The target is a bacterial quinol monooxygenase, and the binder is a nanobody; residues are numbered sequentially along each chain as shown.

Target: MSDSKLYVIARVIASIDRIEETRELMVSLLEPTRRENGCIRYDLFQNRENPAEFTFIEEWQDQASLDAHLASPHIRDAIAKLPSLFVSGPVITLYDPVS

Starting nanobody: QVQLQESGGGLVQAGGSLRLSCAASGRTSSFLFRGWYRQAPGKERELVATIIEDTYTLYADSVRGRFTIARDNAKNTVYLQMNSLNPEDTAVYYCNAGYFDRRKYSFEFYWGQGTQVTVSS

Predicted structure:
């Protein structure tokens, strides 16, 4: 079982008419996620040139922690609400540090 | 590929009932959620009801106690039973479903084409 840290970027594109509602939903995930075991970093950014684009920059202790996060009640509830807010579904990409 | 097909919409008098159906086709045995959204003229699309992971349901406050979501896995279908309808329930109702693709590590979302519900006073 891998116990390497995981680096994650998750990107979400809101519908132009739903940017504020999307921001509120995304912000609501910060506190519950930061309290999860294995959450090292969970920060939310909005693209300066495209305000509909939201990006989470995340660090997780291991794969099990990330999997538990994606199965958590707060994430499941948020995902069920996203279909009315998004142009496209969230894109989750895992990264290795280059140094 | 998943396709969702709604049926059961129509015109109904205030106080009446309708049952909407959403049949799914394709590889559909592992939905994260299935549910219903609605969009009234001049309004944003809003969540009506959803079943999450076969364990619990979410309802909009405006429909709680009047609407019930249920599923029939043998027919790969979810139902929305709508009782005590009022004119504010008039909208296009959309079936919606979500799936997590572990290979792509991504959430996939599907929509039906919508079915009109009109509640006359």
């Amino acid at each position: 079982m891998s116990d390497s840290k995981l680096y994650v970027i998750a990107r979400v594109i809101a519908s132009i008419d739903r940017i504020e509602e999307t921001r509120e939903l995304m912000v609501s995930l910060l506190e519950p996620t930061r309290r999860e075991n294995g959450c090292i970093r969970y920060d939310l950014f909005q693209n300066r040139e495209n305000p509909a684009e939201f990006t989470f920059i995340e660090e997780w202790q291991d794969q099990a922690s990330l999997d538990a996060h994606l199965a958590s009640p707060h994430i499941r509830d948020a995902i069920a609400k996203l279909p009315s807010l998004f142009v496209s579904g969230p894109v989750i990409t895992l990264y290795d540090p280059v140094s | 590929q998943v396709q969702l097909q709604e049926s059961g919409g129509g015109l109904v008098q205030a106080g009446g009932s309708l049952r909407l159906s959403c049949a799914a086709s394709g590889r559909t045995s592992s939905f994260l959620f299935r549910g219903w959204y609605r969009q009234a003229p001049g309004k944003e699309r809003e969540l009506v009801a959803t079943i999450i992971e076969d364990t619990y349901t979410l309802y909009a406050d405006s429909v709680r106690g009047r609407f019930t979501i249920a599923r029939d896995n043998a027919k790969n279908t979810v139902y929305l039973q709508m009782n005590s309808l009022n004119p504010e329930d008039t909208a296009v109702y959309y079936c919606n479903a979500g799936y997590f693709d572990r290979r792509k590590y991504s959430f996939e979302f599907y929509w039906g084409q919508g079915t009109q519900v009109t509640v006359s006073s």

The structures and the binding effects described here all come from computation; none has been measured.

## Design 1: phenylalanine 100 to tyrosine

Swapping phenylalanine 100 to tyrosine, in the binder's CDR3, is predicted to leave a weaker binder, so the starting design remains the baseline. Phe100 packs against the target's helical Leu70. Tyr100 gives that up for Ile92, on a neighboring strand, where its side chain hydrogen-bonds to the backbone. Nearby, the binder's Tyr105 loses its hydrogen bond to Gln63. Perhaps the added polar hydroxyl suits the greasy Leu70 side poorly, and the new bond does not make up for it.

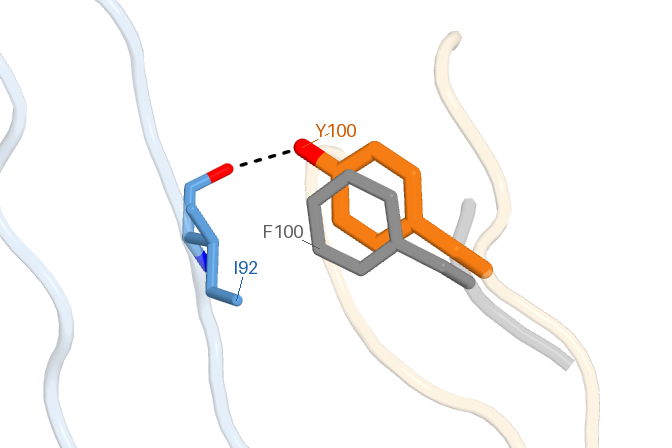
Close-up of phenylalanine 100 to tyrosine, with the old binder laid onto the new pose: old side chain gray, new one orange, target residue Ile92 blue. Throughout, dashed lines are the polar contacts of just the one model drawn; some don't hold up in repeat predictions, and the text doesn't count them.

## Design 2: tyrosine 105 to valine

Modelled in complex with the target, the variant with tyrosine 105 swapped to valine is seemingly a much weaker binder, and the baseline stands. In the baseline, Tyr105, also in CDR3, hydrogen-bonds to the target's Gln63 and Asp67 and packs on Leu66, Leu70, Ile92 and Leu94. With Val105 the model cannot settle on a reliable placement, so there are no new contacts to compare. A likely reason is that valine is small and nonpolar: it can neither form those hydrogen bonds nor fill the same space.

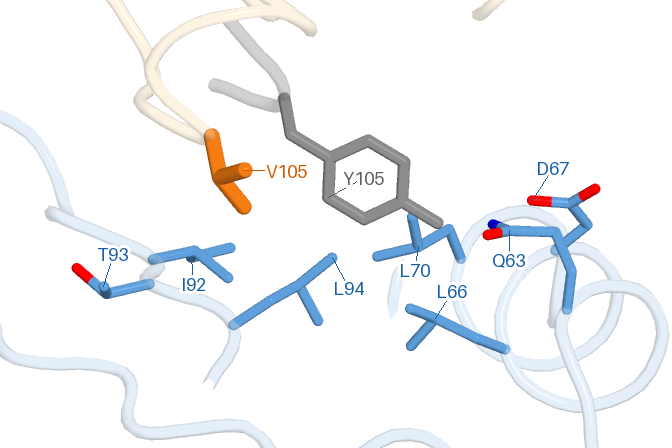
Close-up of tyrosine 105 to valine, with target residues Gln63, Leu66, Asp67, Leu70, Ile92, Thr93 and Leu94.

## Design 3: threonine 50 to arginine

With threonine 50 swapped to arginine, the predicted affinity of the binder for the target falls steeply, and the baseline is kept. Thr50 lies in CDR2 and makes only glancing contact with the target's Ala80, on a helix. Once arginine replaces it, the predicted complex has no dependable arrangement. The probable difficulty is size and charge, since a long, positively charged side chain has little to gain beside a small, nonpolar alanine.

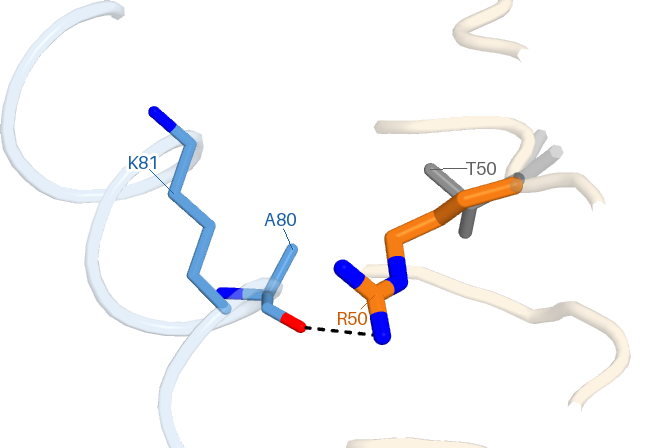
Close-up of threonine 50 to arginine, with target residues Ala80 and Lys81.

## Design 4: isoleucine 52 to aspartate

The complex formed by the target and the binder bearing isoleucine 52 to aspartate is predicted to be tighter than the baseline's, and this design becomes the new baseline. Ile52, in CDR2, packs on the target's Ala80. Asp52 instead forms a salt bridge with Arg76, one helical turn away. The binder's Asp54 now pairs with Arg76 too, while Glu53 loses its own salt bridge there. Opposite charges plausibly account for the gain: a negative side chain suits this arginine better than a greasy one.

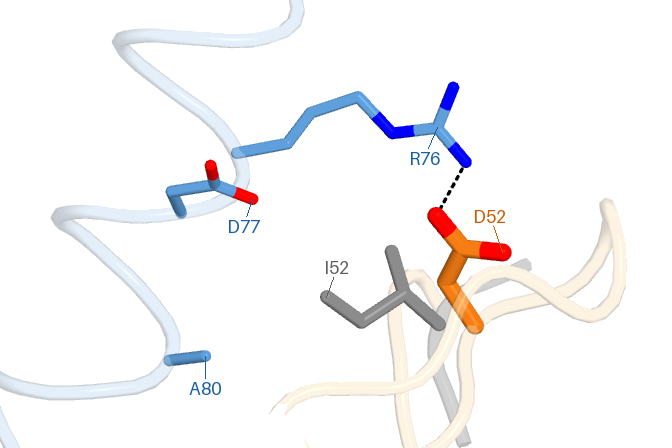
Close-up of isoleucine 52 to aspartate, with target residues Arg76, Asp77 and Ala80.

## Design 5: phenylalanine 33 to tryptophan

Swapping phenylalanine 33 to tryptophan is predicted to leave the binder weaker, and the baseline does not change. Phe33, in CDR1, packs on the target's helical Ile79 and Ala80. Trp33 keeps Ile79 but loses Ala80. Both side chains are aromatic, so the likelier problem is bulk: the larger ring system may not fit as closely.

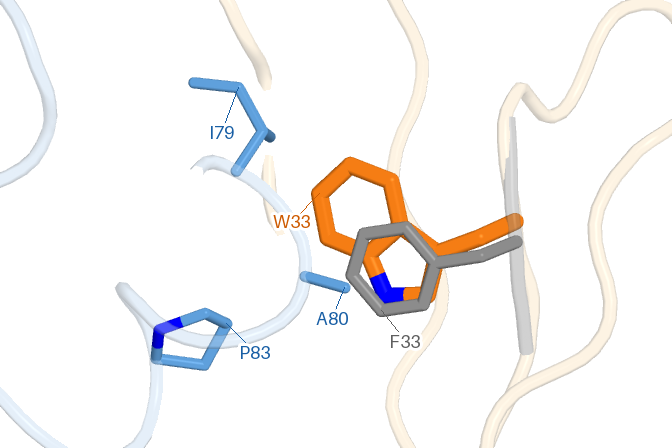
Close-up of phenylalanine 33 to tryptophan, with target residues Ile79, Ala80 and Pro83.

## Design 6: phenylalanine 107 to glutamine

Modelled against the target, the variant with phenylalanine 107 swapped to glutamine is seemingly a weaker binder, so it is set aside. Phe107, in CDR3, rests against a nonpolar patch of the target made by Leu70, Ile79, Pro90 and Ile92. Gln107 retains only Pro90. A polar, non-aromatic side chain is presumably a poor substitute on so greasy a surface.

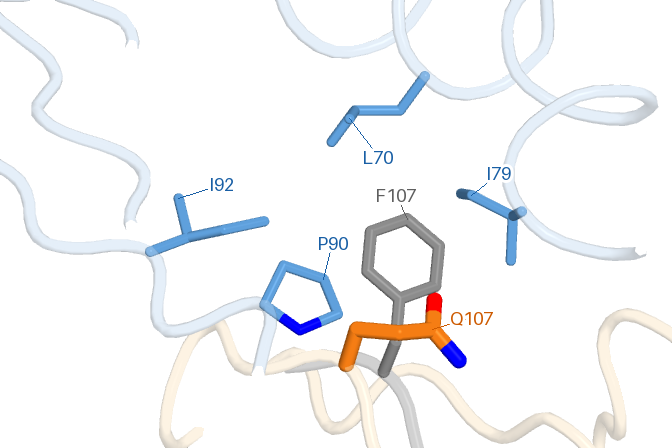
Close-up of phenylalanine 107 to glutamine, with target residues Leu70, Ile79, Pro90 and Ile92.

## Design 7: glutamate 53 to aspartate and phenylalanine 107 to tyrosine

With glutamate 53 swapped to aspartate and phenylalanine 107 to tyrosine, the binder's predicted affinity for the target rises, and the pair is carried forward as the new baseline. In CDR2, Glu53 only grazes the target's Arg76, whereas Asp53 forms a salt bridge with it; Asp54 loses its own in exchange. In CDR3, Tyr107 keeps Ile79, Pro90 and Ile92 but lets go of Leu70. The firmer charge pairing may help, but the two swaps arrive together and their shares cannot be separated.

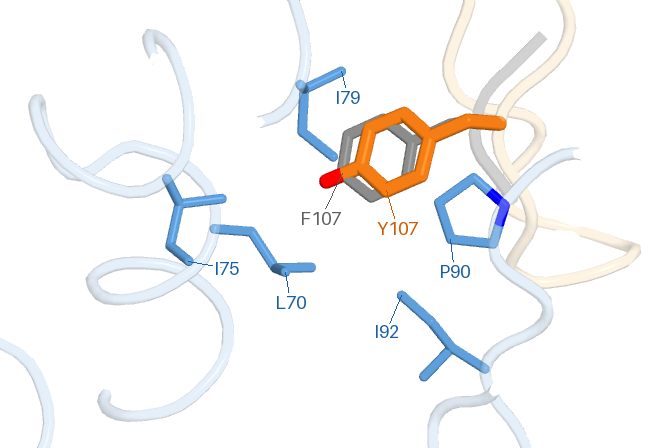
Close-up of phenylalanine 107 to tyrosine, with target residues Leu70, Ile75, Ile79, Pro90 and Ile92.

## Design 8: tyrosine 107 to glutamine

The complex formed by the target and the binder bearing tyrosine 107 to glutamine is predicted to be much looser than the baseline's, and the swap is dropped. Gln107 still packs on the target's Pro90, and gains a backbone-to-backbone hydrogen bond there, but loses Ile79 and Ile92. Elsewhere, the binder's Arg102 gives up a salt bridge with Asp67, and Phe100 its packing on Leu70. As before at this position, the missing aromatic ring is the probable weakness.

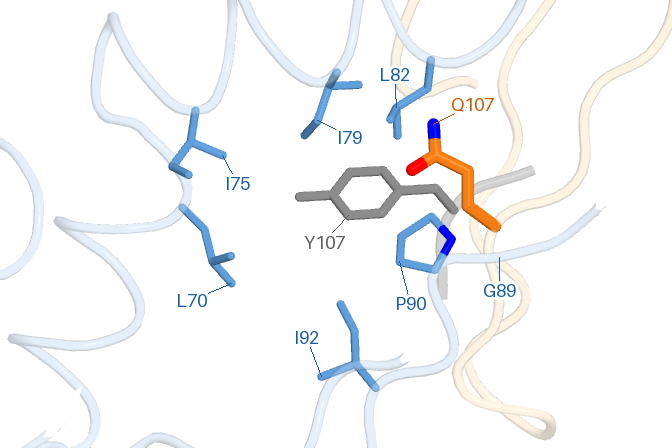
Close-up of tyrosine 107 to glutamine, with target residues Leu70, Ile75, Ile79, Leu82, Gly89, Pro90 and Ile92.

## Design 9: aspartate 52 to asparagine

Swapping aspartate 52 to asparagine is predicted to leave a far weaker binder, and the baseline holds. The two side chains are nearly the same size, but asparagine carries no charge. The salt bridge between Asp52 and the target's Arg76 disappears, and Asn52 hydrogen-bonds to Asp77 instead. Losing the negative charge opposite Arg76 is the simplest explanation, though some framework contacts around the target's Arg18 go as well.

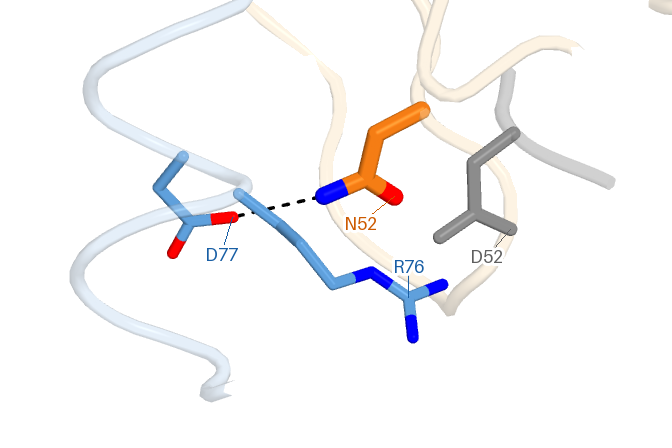
Close-up of aspartate 52 to asparagine, with target residues Arg76 and Asp77.

## Design 10: serine 106 to aspartate and tyrosine 107 to glycine

In the computed complex, the variant with serine 106 swapped to aspartate and tyrosine 107 to glycine is seemingly a far weaker binder, and the baseline is retained. Ser106 has no steady contact with the target; Asp106 merely brushes Pro90, Val91 and Ile92. Gly107 loses the tyrosine's packing on Ile79 and Ile92, leaving only faint contact with Gly89 and Pro90. The absence of any side chain at 107 could well be costly, but this pairing cannot show how much each swap contributes.

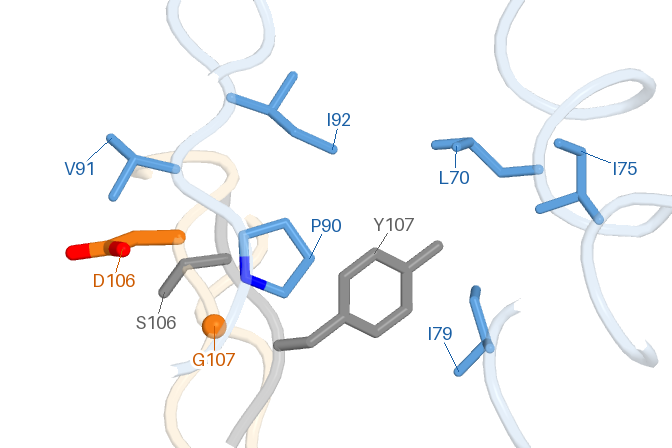
Close-up of serine 106 to aspartate and tyrosine 107 to glycine, with target residues Leu70, Ile75, Ile79, Pro90, Val91 and Ile92.

## Design 11: serine 106 to glutamine

With serine 106 swapped to glutamine, the predicted affinity of the binder for the target rises, and this design becomes the new baseline. Where Ser106 makes no lasting contact, the side chain of Gln106 hydrogen-bonds to the backbone of the target's Ile92 and packs on that residue. The gain probably comes from a side chain that is both polar and longer than serine's.

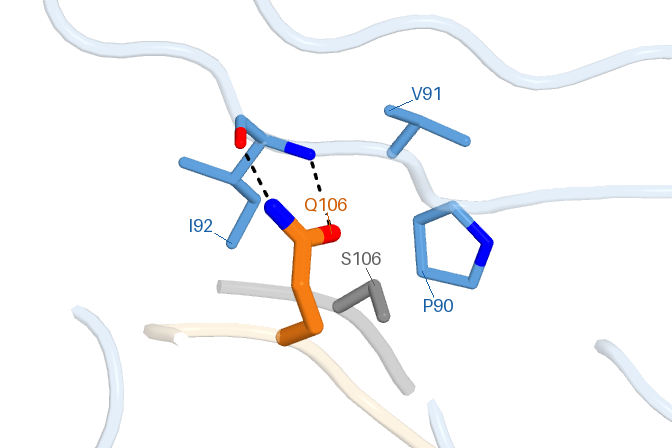
Close-up of serine 106 to glutamine, with target residues Pro90, Val91 and Ile92.

## Design 12: phenylalanine 33 to tyrosine and leucine 58 to isoleucine

The complex formed by the target and the binder bearing phenylalanine 33 to tyrosine and leucine 58 to isoleucine is predicted to be looser than the baseline's, so neither swap is kept. Tyr33 still packs on the target's Ile79 and Ala80. In CDR2, Ile58 keeps Asp77 and adds Lys81. The direct contacts therefore do not explain the result; small losses appear elsewhere, including Asn96 against Pro83, and the two swaps cannot be told apart.

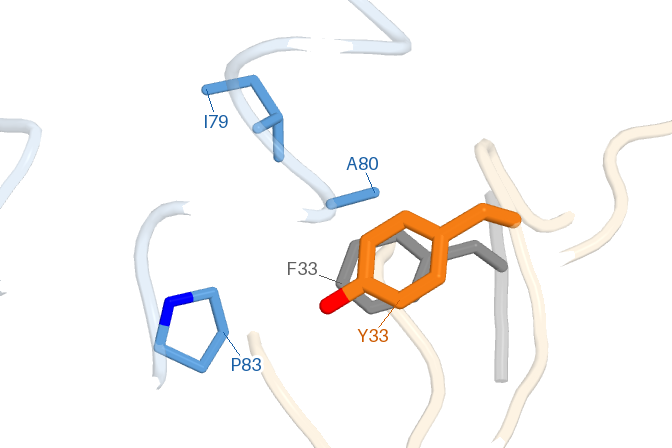
Close-up of phenylalanine 33 to tyrosine, with target residues Ile79, Ala80 and Pro83.

## Design 13: tyrosine 56 to glycine

Swapping tyrosine 56 to glycine is predicted to leave a weaker binder, and the baseline stays. Tyr56, in CDR2, touches the target's Asp77 only lightly, and Gly56 does not touch the target at all. Gln106 also loses its packing on Ile92. Glycine has no side chain to offer, which may be enough to remove a modest contribution.

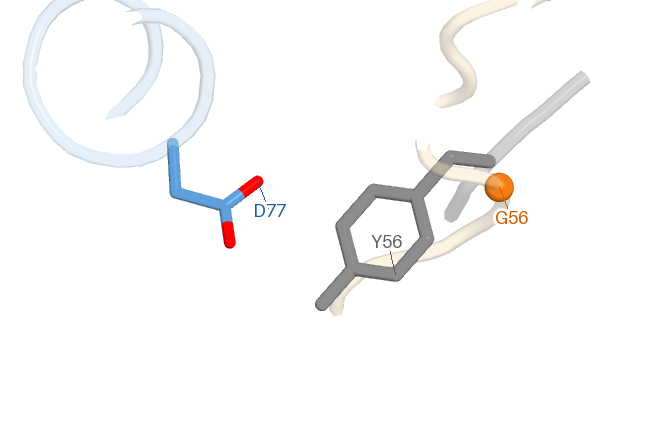
Close-up of tyrosine 56 to glycine, with target residue Asp77.

## Design 14: aspartate 53 to tyrosine and tyrosine 56 to valine

As modelled with the target, the variant with aspartate 53 swapped to tyrosine and tyrosine 56 to valine is seemingly a much weaker binder, and it is not carried forward. Asp53's salt bridge with the target's Arg76 gives way to a slight touch from Tyr53, while Val56 loses the light contact with Asp77. Loss of negative charge beside Arg76 is a reasonable suspect, but the swaps were made together.

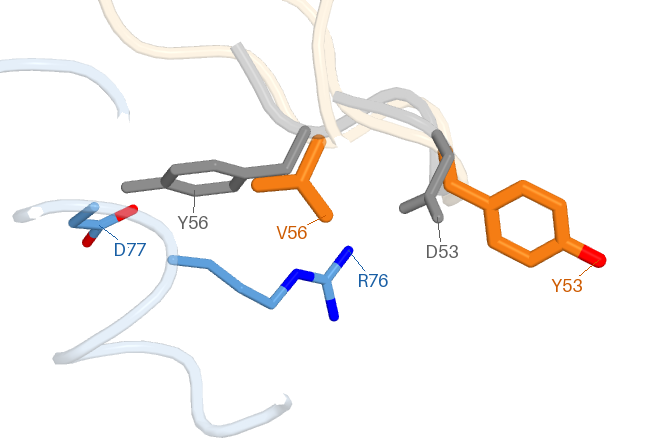
Close-up of aspartate 53 to tyrosine and tyrosine 56 to valine, with target residues Arg76 and Asp77.

## Design 15: phenylalanine 109 to threonine

With phenylalanine 109 swapped to threonine, the binder's predicted affinity for the target drops sharply, and the baseline is unchanged. Phe109, in CDR3, packs on the target's Ile79, Pro83, Phe86 and Pro90. With Thr109 the model no longer finds a trustworthy placement. Threonine is smaller and more polar, and presumably cannot cover this greasy surface.

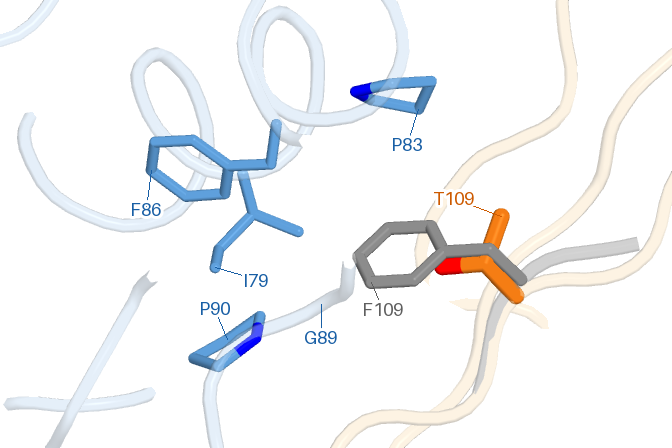
Close-up of phenylalanine 109 to threonine, with target residues Ile79, Pro83, Phe86, Gly89 and Pro90.

## Design 16: tyrosine 107 to tryptophan

The complex formed by the target and the binder bearing tyrosine 107 to tryptophan is predicted to be looser than the baseline's, which therefore remains. Trp107 still packs on the target's Ile79 and Pro90 but loses Ile92. It is aromatic, like tyrosine, so its greater bulk is the likelier drawback.

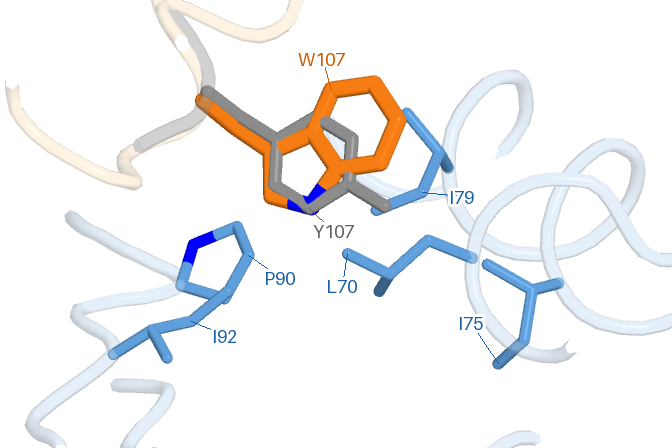
Close-up of tyrosine 107 to tryptophan, with target residues Leu70, Ile75, Ile79, Pro90 and Ile92.

## Design 17: leucine 32 to asparagine

Swapping leucine 32 to asparagine is predicted to leave the binder weaker, and the baseline persists. Leu32, in CDR1, barely reaches the target's Arg76, and Asn32 does not reach it. Tyr56 gains a hydrogen bond to Asp77, while Gln106 loses its packing on Ile92. These mixed, mostly distant changes do not clearly explain the outcome.

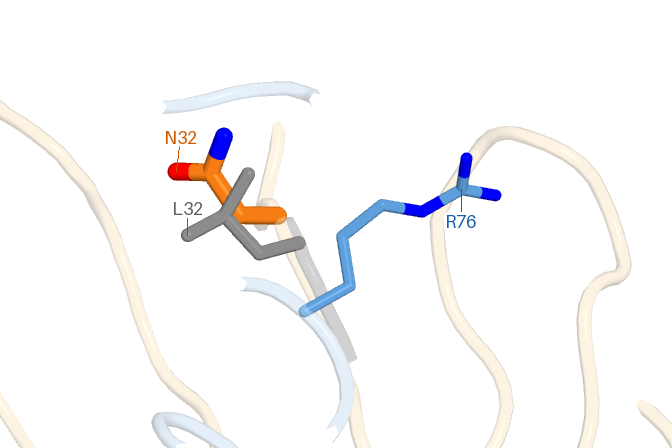
Close-up of leucine 32 to asparagine, with target residue Arg76.

## Design 18: glutamine 106 to isoleucine

In its modelled complex, the variant with glutamine 106 swapped to isoleucine is seemingly a weaker binder, and the baseline is not replaced. Ile106 loses both the hydrogen bond to the backbone of the target's Ile92 and the packing there, keeping only a faint touch on Pro90. A nonpolar side chain cannot form that hydrogen bond, which probably matters here.

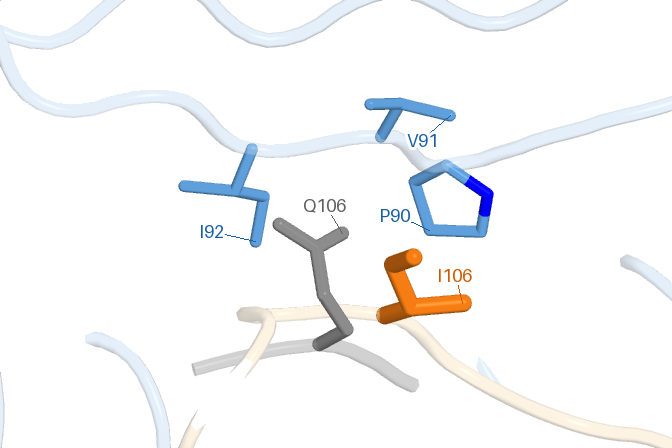
Close-up of glutamine 106 to isoleucine, with target residues Pro90, Val91 and Ile92.

## The best design

The best design overall is the one from serine 106 to glutamine, which also carries aspartate 52, aspartate 53 and tyrosine 107. It is predicted to bind far more strongly than the starting nanobody.

Final nanobody: QVQLQESGGGLVQAGGSLRLSCAASGRTSSFLFRGWYRQAPGKERELVATIDDDTYTLYADSVRGRFTIARDNAKNTVYLQMNSLNPEDTAVYYCNAGYFDRRKYQYEFYWGQGTQVTVSS

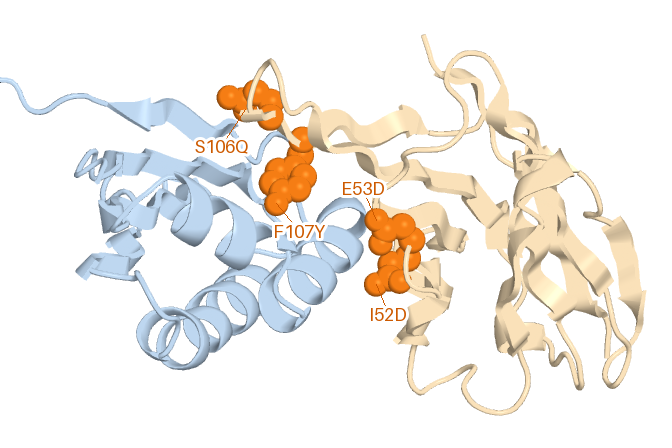
The whole final complex, with the target pale blue, the binder pale orange, and the side chains that differ from the start shown as orange spheres.

## What this target wants from a binder

The predictions favor a CDR3 that covers the target's nonpolar surface with aromatic side chains. Position 105 wants tyrosine, which combines packing with hydrogen bonds to Gln63 and Asp67. Position 109 wants phenylalanine against Ile79, Pro83, Phe86 and Pro90; threonine there is predicted to be very damaging. Position 107 suits phenylalanine or tyrosine, though the choice between them was never isolated. Glutamine lacks the ring, and tryptophan appears too bulky. Phenylalanine is also preferred over tyrosine at 100 and over tryptophan at 33.

Arg76 calls for negative charge from CDR2. Aspartate at 52 is favored over both isoleucine and asparagine. Aspartate at 53 looks helpful, but every swap there came with another. At 106, a side chain that hydrogen-bonds to the backbone of Ile92 is favored: glutamine does this, while serine and isoleucine do not.

The things to avoid are arginine at 50, small or polar replacements for the CDR3 aromatics, and loss of charge opposite Arg76. Leucine 32 and tyrosine 56 are also better left alone, even though their own contacts are slight and only partly explain why.